Editing a nanobody against a bacterial DUF1508 domain-containing protein

This site posed a mixed chemical problem. Strand backbone, small side chains and a few hydrophobic groups lay alongside an arginine, a histidine and an aspartate, so a binder had to cover the nonpolar patches while giving the polar groups suitable partners.

The target was a bacterial DUF1508 domain-containing protein, possibly one domain of it: MSWSYKIKSGTFWISPQSNGRYLLSINNQALGSYHSPQSAADDVYQCATGYDAWDNKGSCLEPTDLSEWNTHAR

The starting binder was a nanobody (VHH): QVQLQESGGGLVQAGGSLRLSCAASGSILYYLSPDWDRQAPGKQRELVATIYRAGRTEYADSVKGRFTISRDNAKNTVYLQMNSLKPEDTAVYYCNAVIVEISGEVGDYWGQGTQVTVSS

Structure prediction before any mutation:
């Protein structure tokens, strides 16, 4: 299962990896590898992704958690 | 190619401290998410600590308040500061990292491990 969240400058993806982790990416740029999809979503909410256009916007009101993301079957 | 090498293990008395290092070398653009894992004899490997790209950390309950993971991105090195060591911390400690290579490929890498032995 994968998750997506569209923003002004692209689309975040949380995607399963073969090693049991979850990759956070935007616009095909890998940002982080997480032990749960919730942990990846938390970093997006905290503006702590490593993607400057998102992290530097000043306030992070949403997405508050993974339930606000779009879900995709494999 | 990327290689991870742990160092800093050894023998220490209970209550003591050690600092482990994991240096990455090779065709690296950046670390994504390094971990420290450990495996005691006859036990399954367990996650000890992880640090995410923006600095947020997670720890196993058994080490919270005693161990600290940190990183030096300029040196491609990850550290584990282990304080107040207990005999049950005795294990081989492994560095694991997901790394973006210069090619753009994302790889999962493990070191060979470093022994930590805590005597009572």

Numbering is sequential along each chain and follows no antibody scheme. All structures and binding outcomes here were computed, and none was checked by experiment.

At the start, the binder's CDR1 lay along target residues Ala30 to Ser33 and reached Arg21 and His35. CDR2 extended toward the target's helical Ser39 and Asp43, while CDR3 met its Asn19 and Arg21. Each variant was compared with the current lead, initially this design.

1. What Y30D did to predicted binding was leave it about as it was. Binder Tyr30, in CDR1, had hydrogen bonded to the backbone of target Ala30, and the shorter aspartate only grazed that residue. The bond appeared dispensable, perhaps because water could replace it. The edit was not kept.

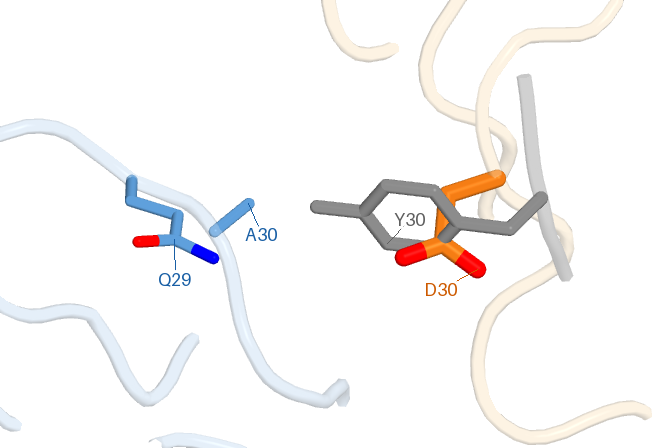
Y30D near target Gln29 and Ala30, with the old side chain in gray, the new one in orange and target residues in blue. These views use one predicted model apiece and draw its polar contacts as dashes; the text counts only contacts that most of the models share.

2. Predicted binding after R56H remained comparable. Binder Arg56, in CDR2, had formed a salt bridge with target Asp43 and hydrogen bonded to the side chain and backbone of target Ser39. Histidine merely brushed Asp43, suggesting that the arginine's polar network brought little net benefit. The current lead stayed.

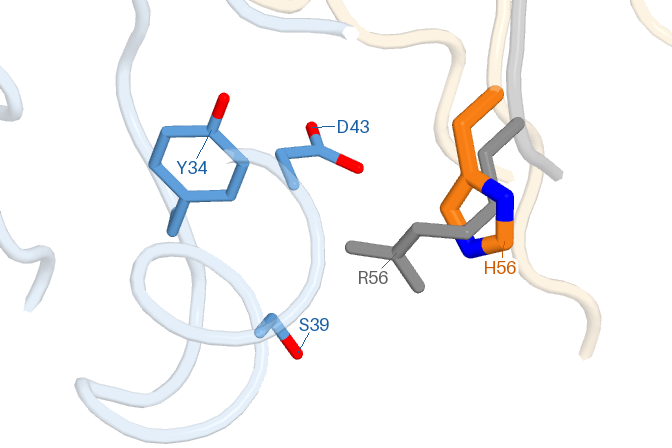
R56H with target Tyr34, Ser39 and Asp43.

3. With R56T swapped in, the nanobody ended up a stronger binder in the prediction. Threonine gave up the same arginine bonds and only skimmed target Gln46, but its neighbors rearranged. Binder Tyr52 gained contact with target Ser39 and a hydrogen bond to the His35 backbone. Binder Arg53 traded its bond to target Ala30 for contact with Ala48, while binder Ala54 and Asp108 lost some packing. A compact side chain may have let CDR2 settle in a way that arginine and histidine did not. This became the current lead.

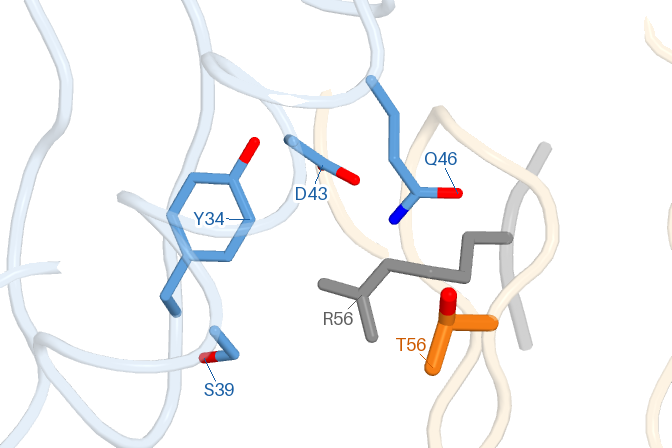
R56T with target Tyr34, Ser39, Asp43 and Gln46.

4. What D35E did to modelled binding was weaken it. Binder Asp35, in CDR1, had a salt bridge with target Arg21 and both hydrogen bonded to and rested against target His35. Glutamate kept the polar interactions but lost the close fit against the histidine. With the charge unchanged, the extra methylene probably spoiled the spacing, and aspartate stayed.

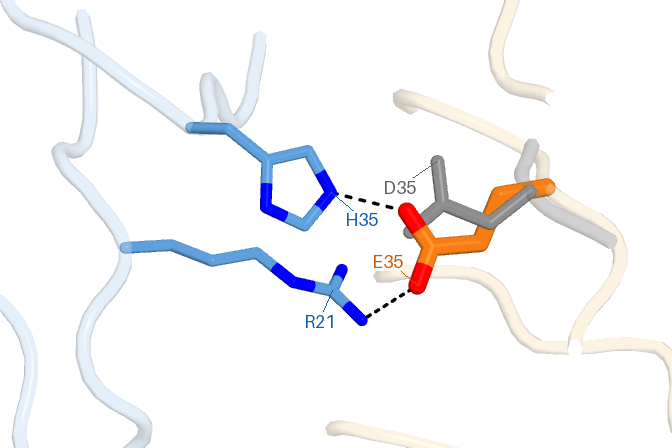
D35E with target Arg21 and His35.

5. Predicted binding after A54M deteriorated. Binder Ala54, in CDR2, had touched target Gln46 and made a backbone hydrogen bond to Asp43. Methionine lay instead on the target loop of Ala48, Thr49 and Gly50, and binder Arg53 lost its hold on Ala48 and Thr49. Gains at binder Leu32, Ser33 and Tyr52 apparently did not repay that exchange. The edit was set aside.

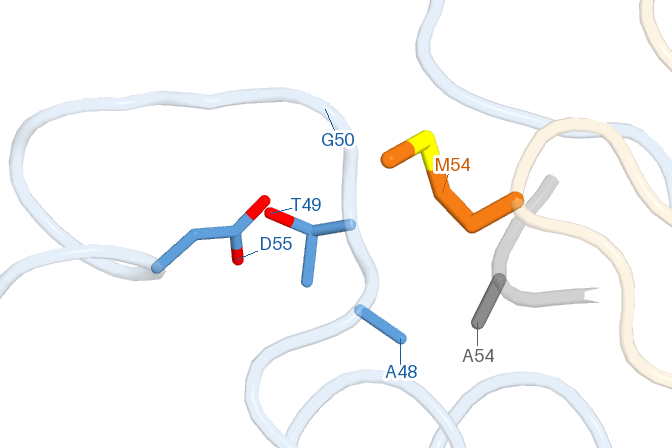
A54M with target Ala48, Thr49, Gly50 and Asp55, the old binder laid onto the new pose.

6. With Y52M swapped in, the nanobody ended up a far weaker predicted binder, and no reliable bound arrangement emerged. Binder Tyr52, in CDR2, had leaned on target Tyr34 and Ser39 and hydrogen bonded to the His35 backbone. Flexible methionine offered neither a flat ring nor a hydroxyl, and either loss could have contributed. Tyrosine was retained.

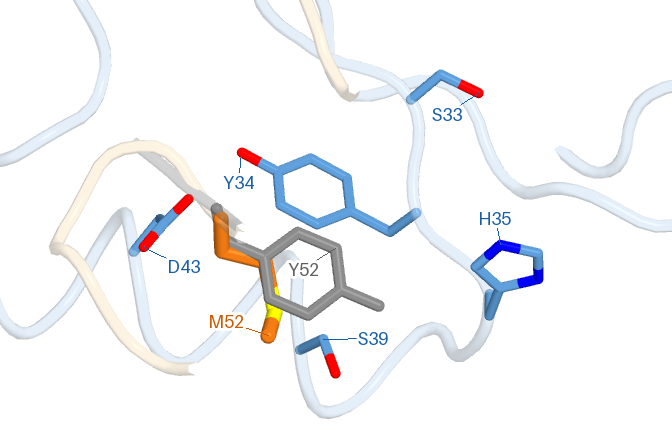
Y52M with target Ser33, Tyr34, His35, Ser39 and Asp43.

7. What A54F did to computed binding was weaken it. Like methionine, phenylalanine left target Asp43 and Gln46 for the Ala48 to Gly50 loop, and binder Arg53 again lost its contacts there. Binder Asp108 regained packing against target Asn19, but in this lead a large residue at 54 seemed to compete with its own neighbor. Alanine stayed.

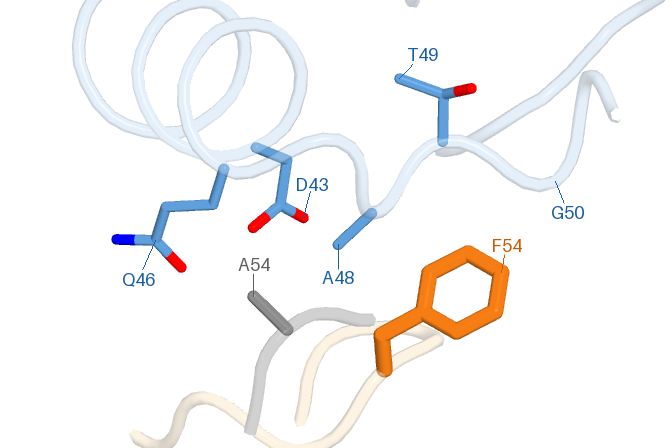
A54F with target Asp43, Gln46, Ala48, Thr49 and Gly50.

8. Predicted binding after T50D deteriorated sharply, and the complex could not be modelled with confidence. Binder Thr50, in CDR2, had sat against target His35. Aspartate removed a methyl group and put a second carboxylate near a histidine already engaged by binder Asp35. Burying that charge was plausibly costly, and the edit was dropped.

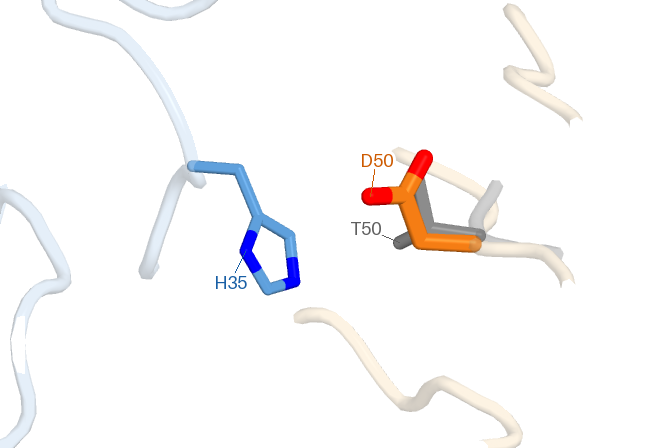
T50D with target His35.

9. With V106F swapped in, the nanobody was predicted to bind much like the current lead. Binder Val106, in CDR3, had only fleeting contact with target Ala30, whereas phenylalanine reached target Leu23. The hydrophobic pairing made chemical sense but may have been too peripheral to matter. Valine remained.

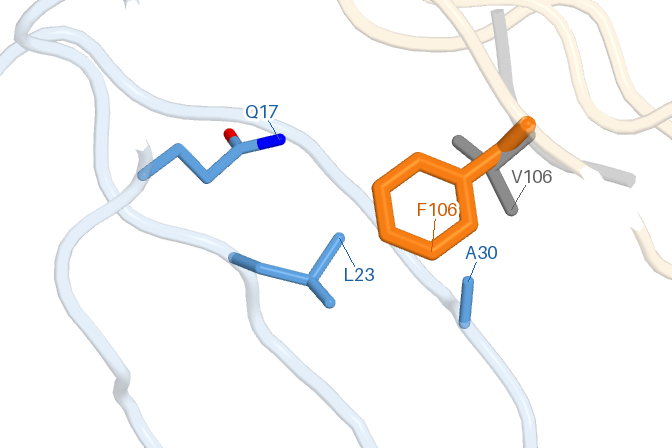
V106F with target Gln17, Leu23 and Ala30.

10. What P34N did to predicted binding was strengthen it greatly. Neither proline nor asparagine at this CDR1 position held a steady contact with the target. Nearby, however, binder Leu32 gained packing against target Ala30 and Ser33, plus a backbone-to-backbone hydrogen bond with that serine. Binder Tyr52 lost its bond to target His35, and binder Arg53 lost its bond to target Leu31 and its contact with Ala48. Proline restricts the backbone, so replacing it probably freed CDR1 to align with the target strand. This became the current lead.

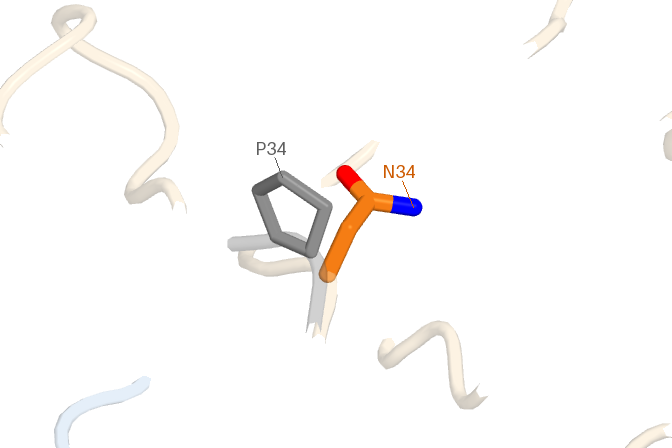
P34N, with no target residue close enough to be drawn.

11. Modelled binding after S33A remained comparable. Binder Ser33, in CDR1, had touched the target's own Ser33 and hydrogen bonded to its backbone. Alanine kept the contact without the bond, and binder Asp35 lost its packing against target His35. A small side chain seemed sufficient even without the hydroxyl. The current lead was unchanged.

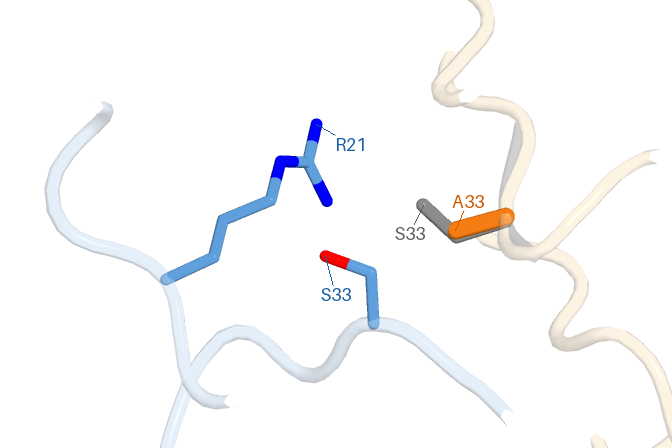
Binder edit S33A with target Arg21 and Ser33.

12. With A54M swapped in again, now alongside Asn34, the nanobody ended up a stronger predicted binder. In this lead, binder Ala54 already faced target Ala48 and Thr49, and methionine extended that contact to Gly50. Binder Arg53 gained a hydrogen bond to the target Ala30 backbone, although binder Asp108 lost a salt bridge with target Arg21. Unlike in variant 5, Arg53 gave up nothing, which suggested that P34N had positioned CDR2 to accept the longer side chain. This became the current lead.

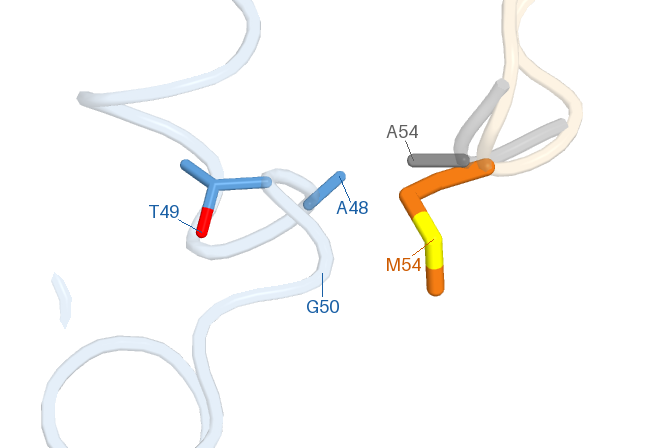
A54M with target Ala48, Thr49 and Gly50.

13. What M54H did to computed binding was weaken it severely. Histidine covered the same target residues as methionine, Ala48 to Gly50, and even added a hydrogen bond to the Thr49 backbone. The contacts therefore did not explain the drop. A rigid polar ring may have been harder to fit and strip of water than a flexible nonpolar chain. Methionine stayed.

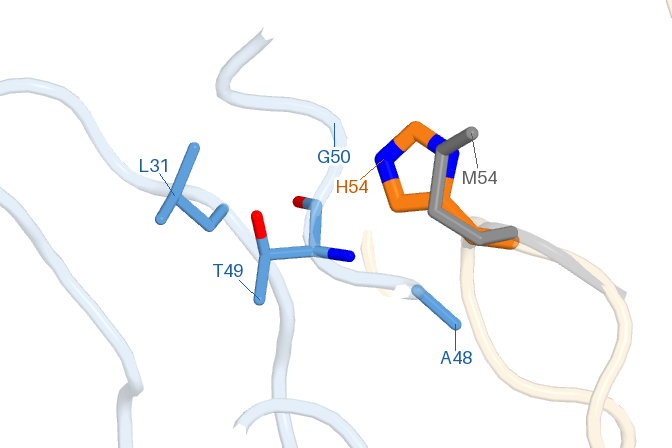
M54H with target Leu31, Ala48, Thr49 and Gly50.

14. Predicted binding after Y52F deteriorated. Binder Tyr52 had spanned target Ser33, Tyr34 and Ser39, while phenylalanine held only Tyr34. Binder Thr50 also lost its hold on target His35, and binder Ser33 lost its hydrogen bond to the target strand, although binder Asp108 recovered its salt bridge with target Arg21. Together with Y52M, this suggested that ring and hydroxyl both helped seat the region. The edit was not kept.

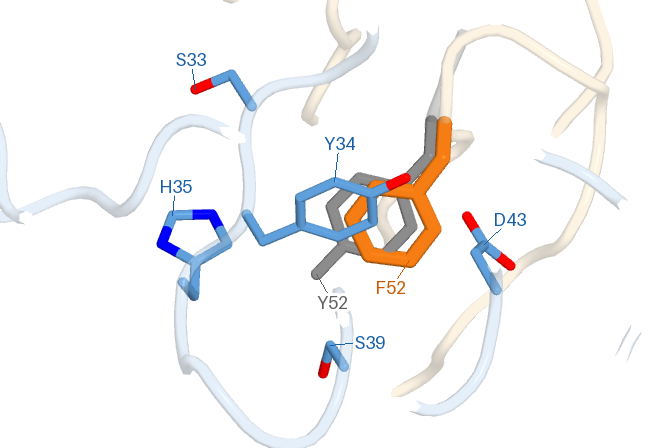
Y52F with target Ser33, Tyr34, His35, Ser39 and Asp43.

15. With V106I swapped in, the nanobody was expected to bind about as well as the current lead. Binder Val106 had just grazed target Gln17, and isoleucine reached target Leu23, while binder Arg53 lost its bond to target Ala30. As with phenylalanine, reaching the leucine brought no clear gain, so valine stayed.

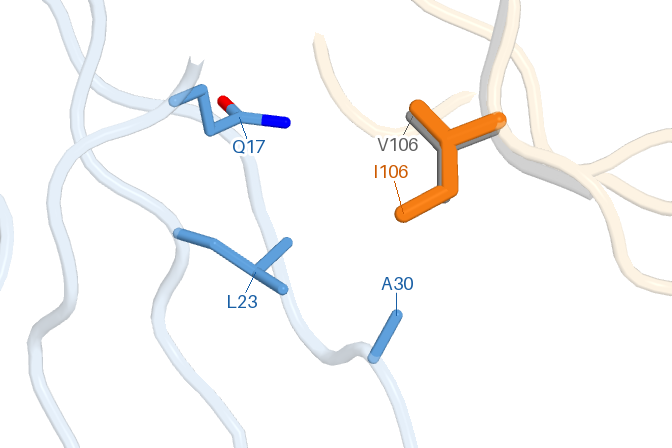
V106I with target Gln17, Leu23 and Ala30.

16. What I99V did to predicted binding was leave it essentially as it was. Neither side chain at this CDR3 position kept a lasting contact with the target, so trimming one carbon presumably mattered little to the interface. Isoleucine was retained.

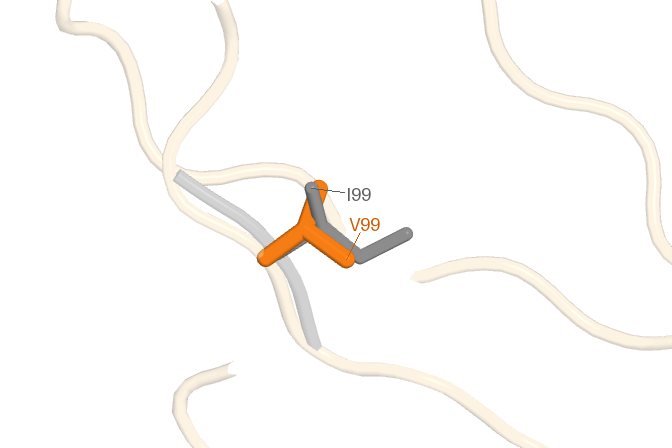
I99V, with no target residue near enough to be drawn.

The best design overall was variant 12, carrying R56T, P34N and A54M. It had a confidently modelled interface and was predicted to bind far better than the start.

Its sequence was: QVQLQESGGGLVQAGGSLRLSCAASGSILYYLSNDWDRQAPGKQRELVATIYRMGTTEYADSVKGRFTISRDNAKNTVYLQMNSLKPEDTAVYYCNAVIVEISGEVGDYWGQGTQVTVSS

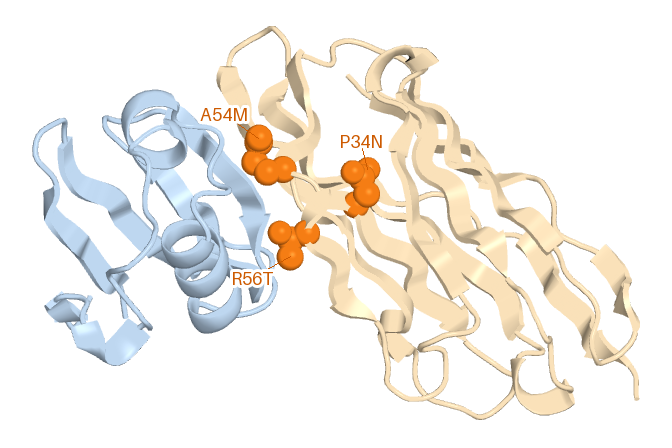
The whole final complex, with the target in pale blue, the binder in pale orange and the side chains that differ from the start as orange spheres.

The predictions favored a binder that lay closely along the target strand from Ala30 to His35. Binder Leu32 supplied hydrophobic contact and backbone pairing, helped by asparagine in place of proline at binder position 34 and accompanied by a small residue at 33. Around target Arg21 and His35, they favored the short acid Asp35 and the neutral Thr50 on the binder, with Tyr52 covering target Ser33, Tyr34 and Ser39. Binder Leu47, Arg53, Glu58, Asn96, Val98 and Asp108 also made contacts, but were never edited.

Toward the target helix, the predictions preferred compact threonine at binder position 56, which in the final model hydrogen bonded to target Asp43. On the target's Ala48 to Gly50 loop they preferred flexible, nonpolar methionine at binder position 54, but only once Pro34 had been replaced. The binder changes they disfavored were a longer acid at 35, aspartate at 50, methionine or phenylalanine in place of Tyr52, and the rings tried at 54. Binder positions 30, 99 and 106 tolerated the edits tried without any clear predicted gain.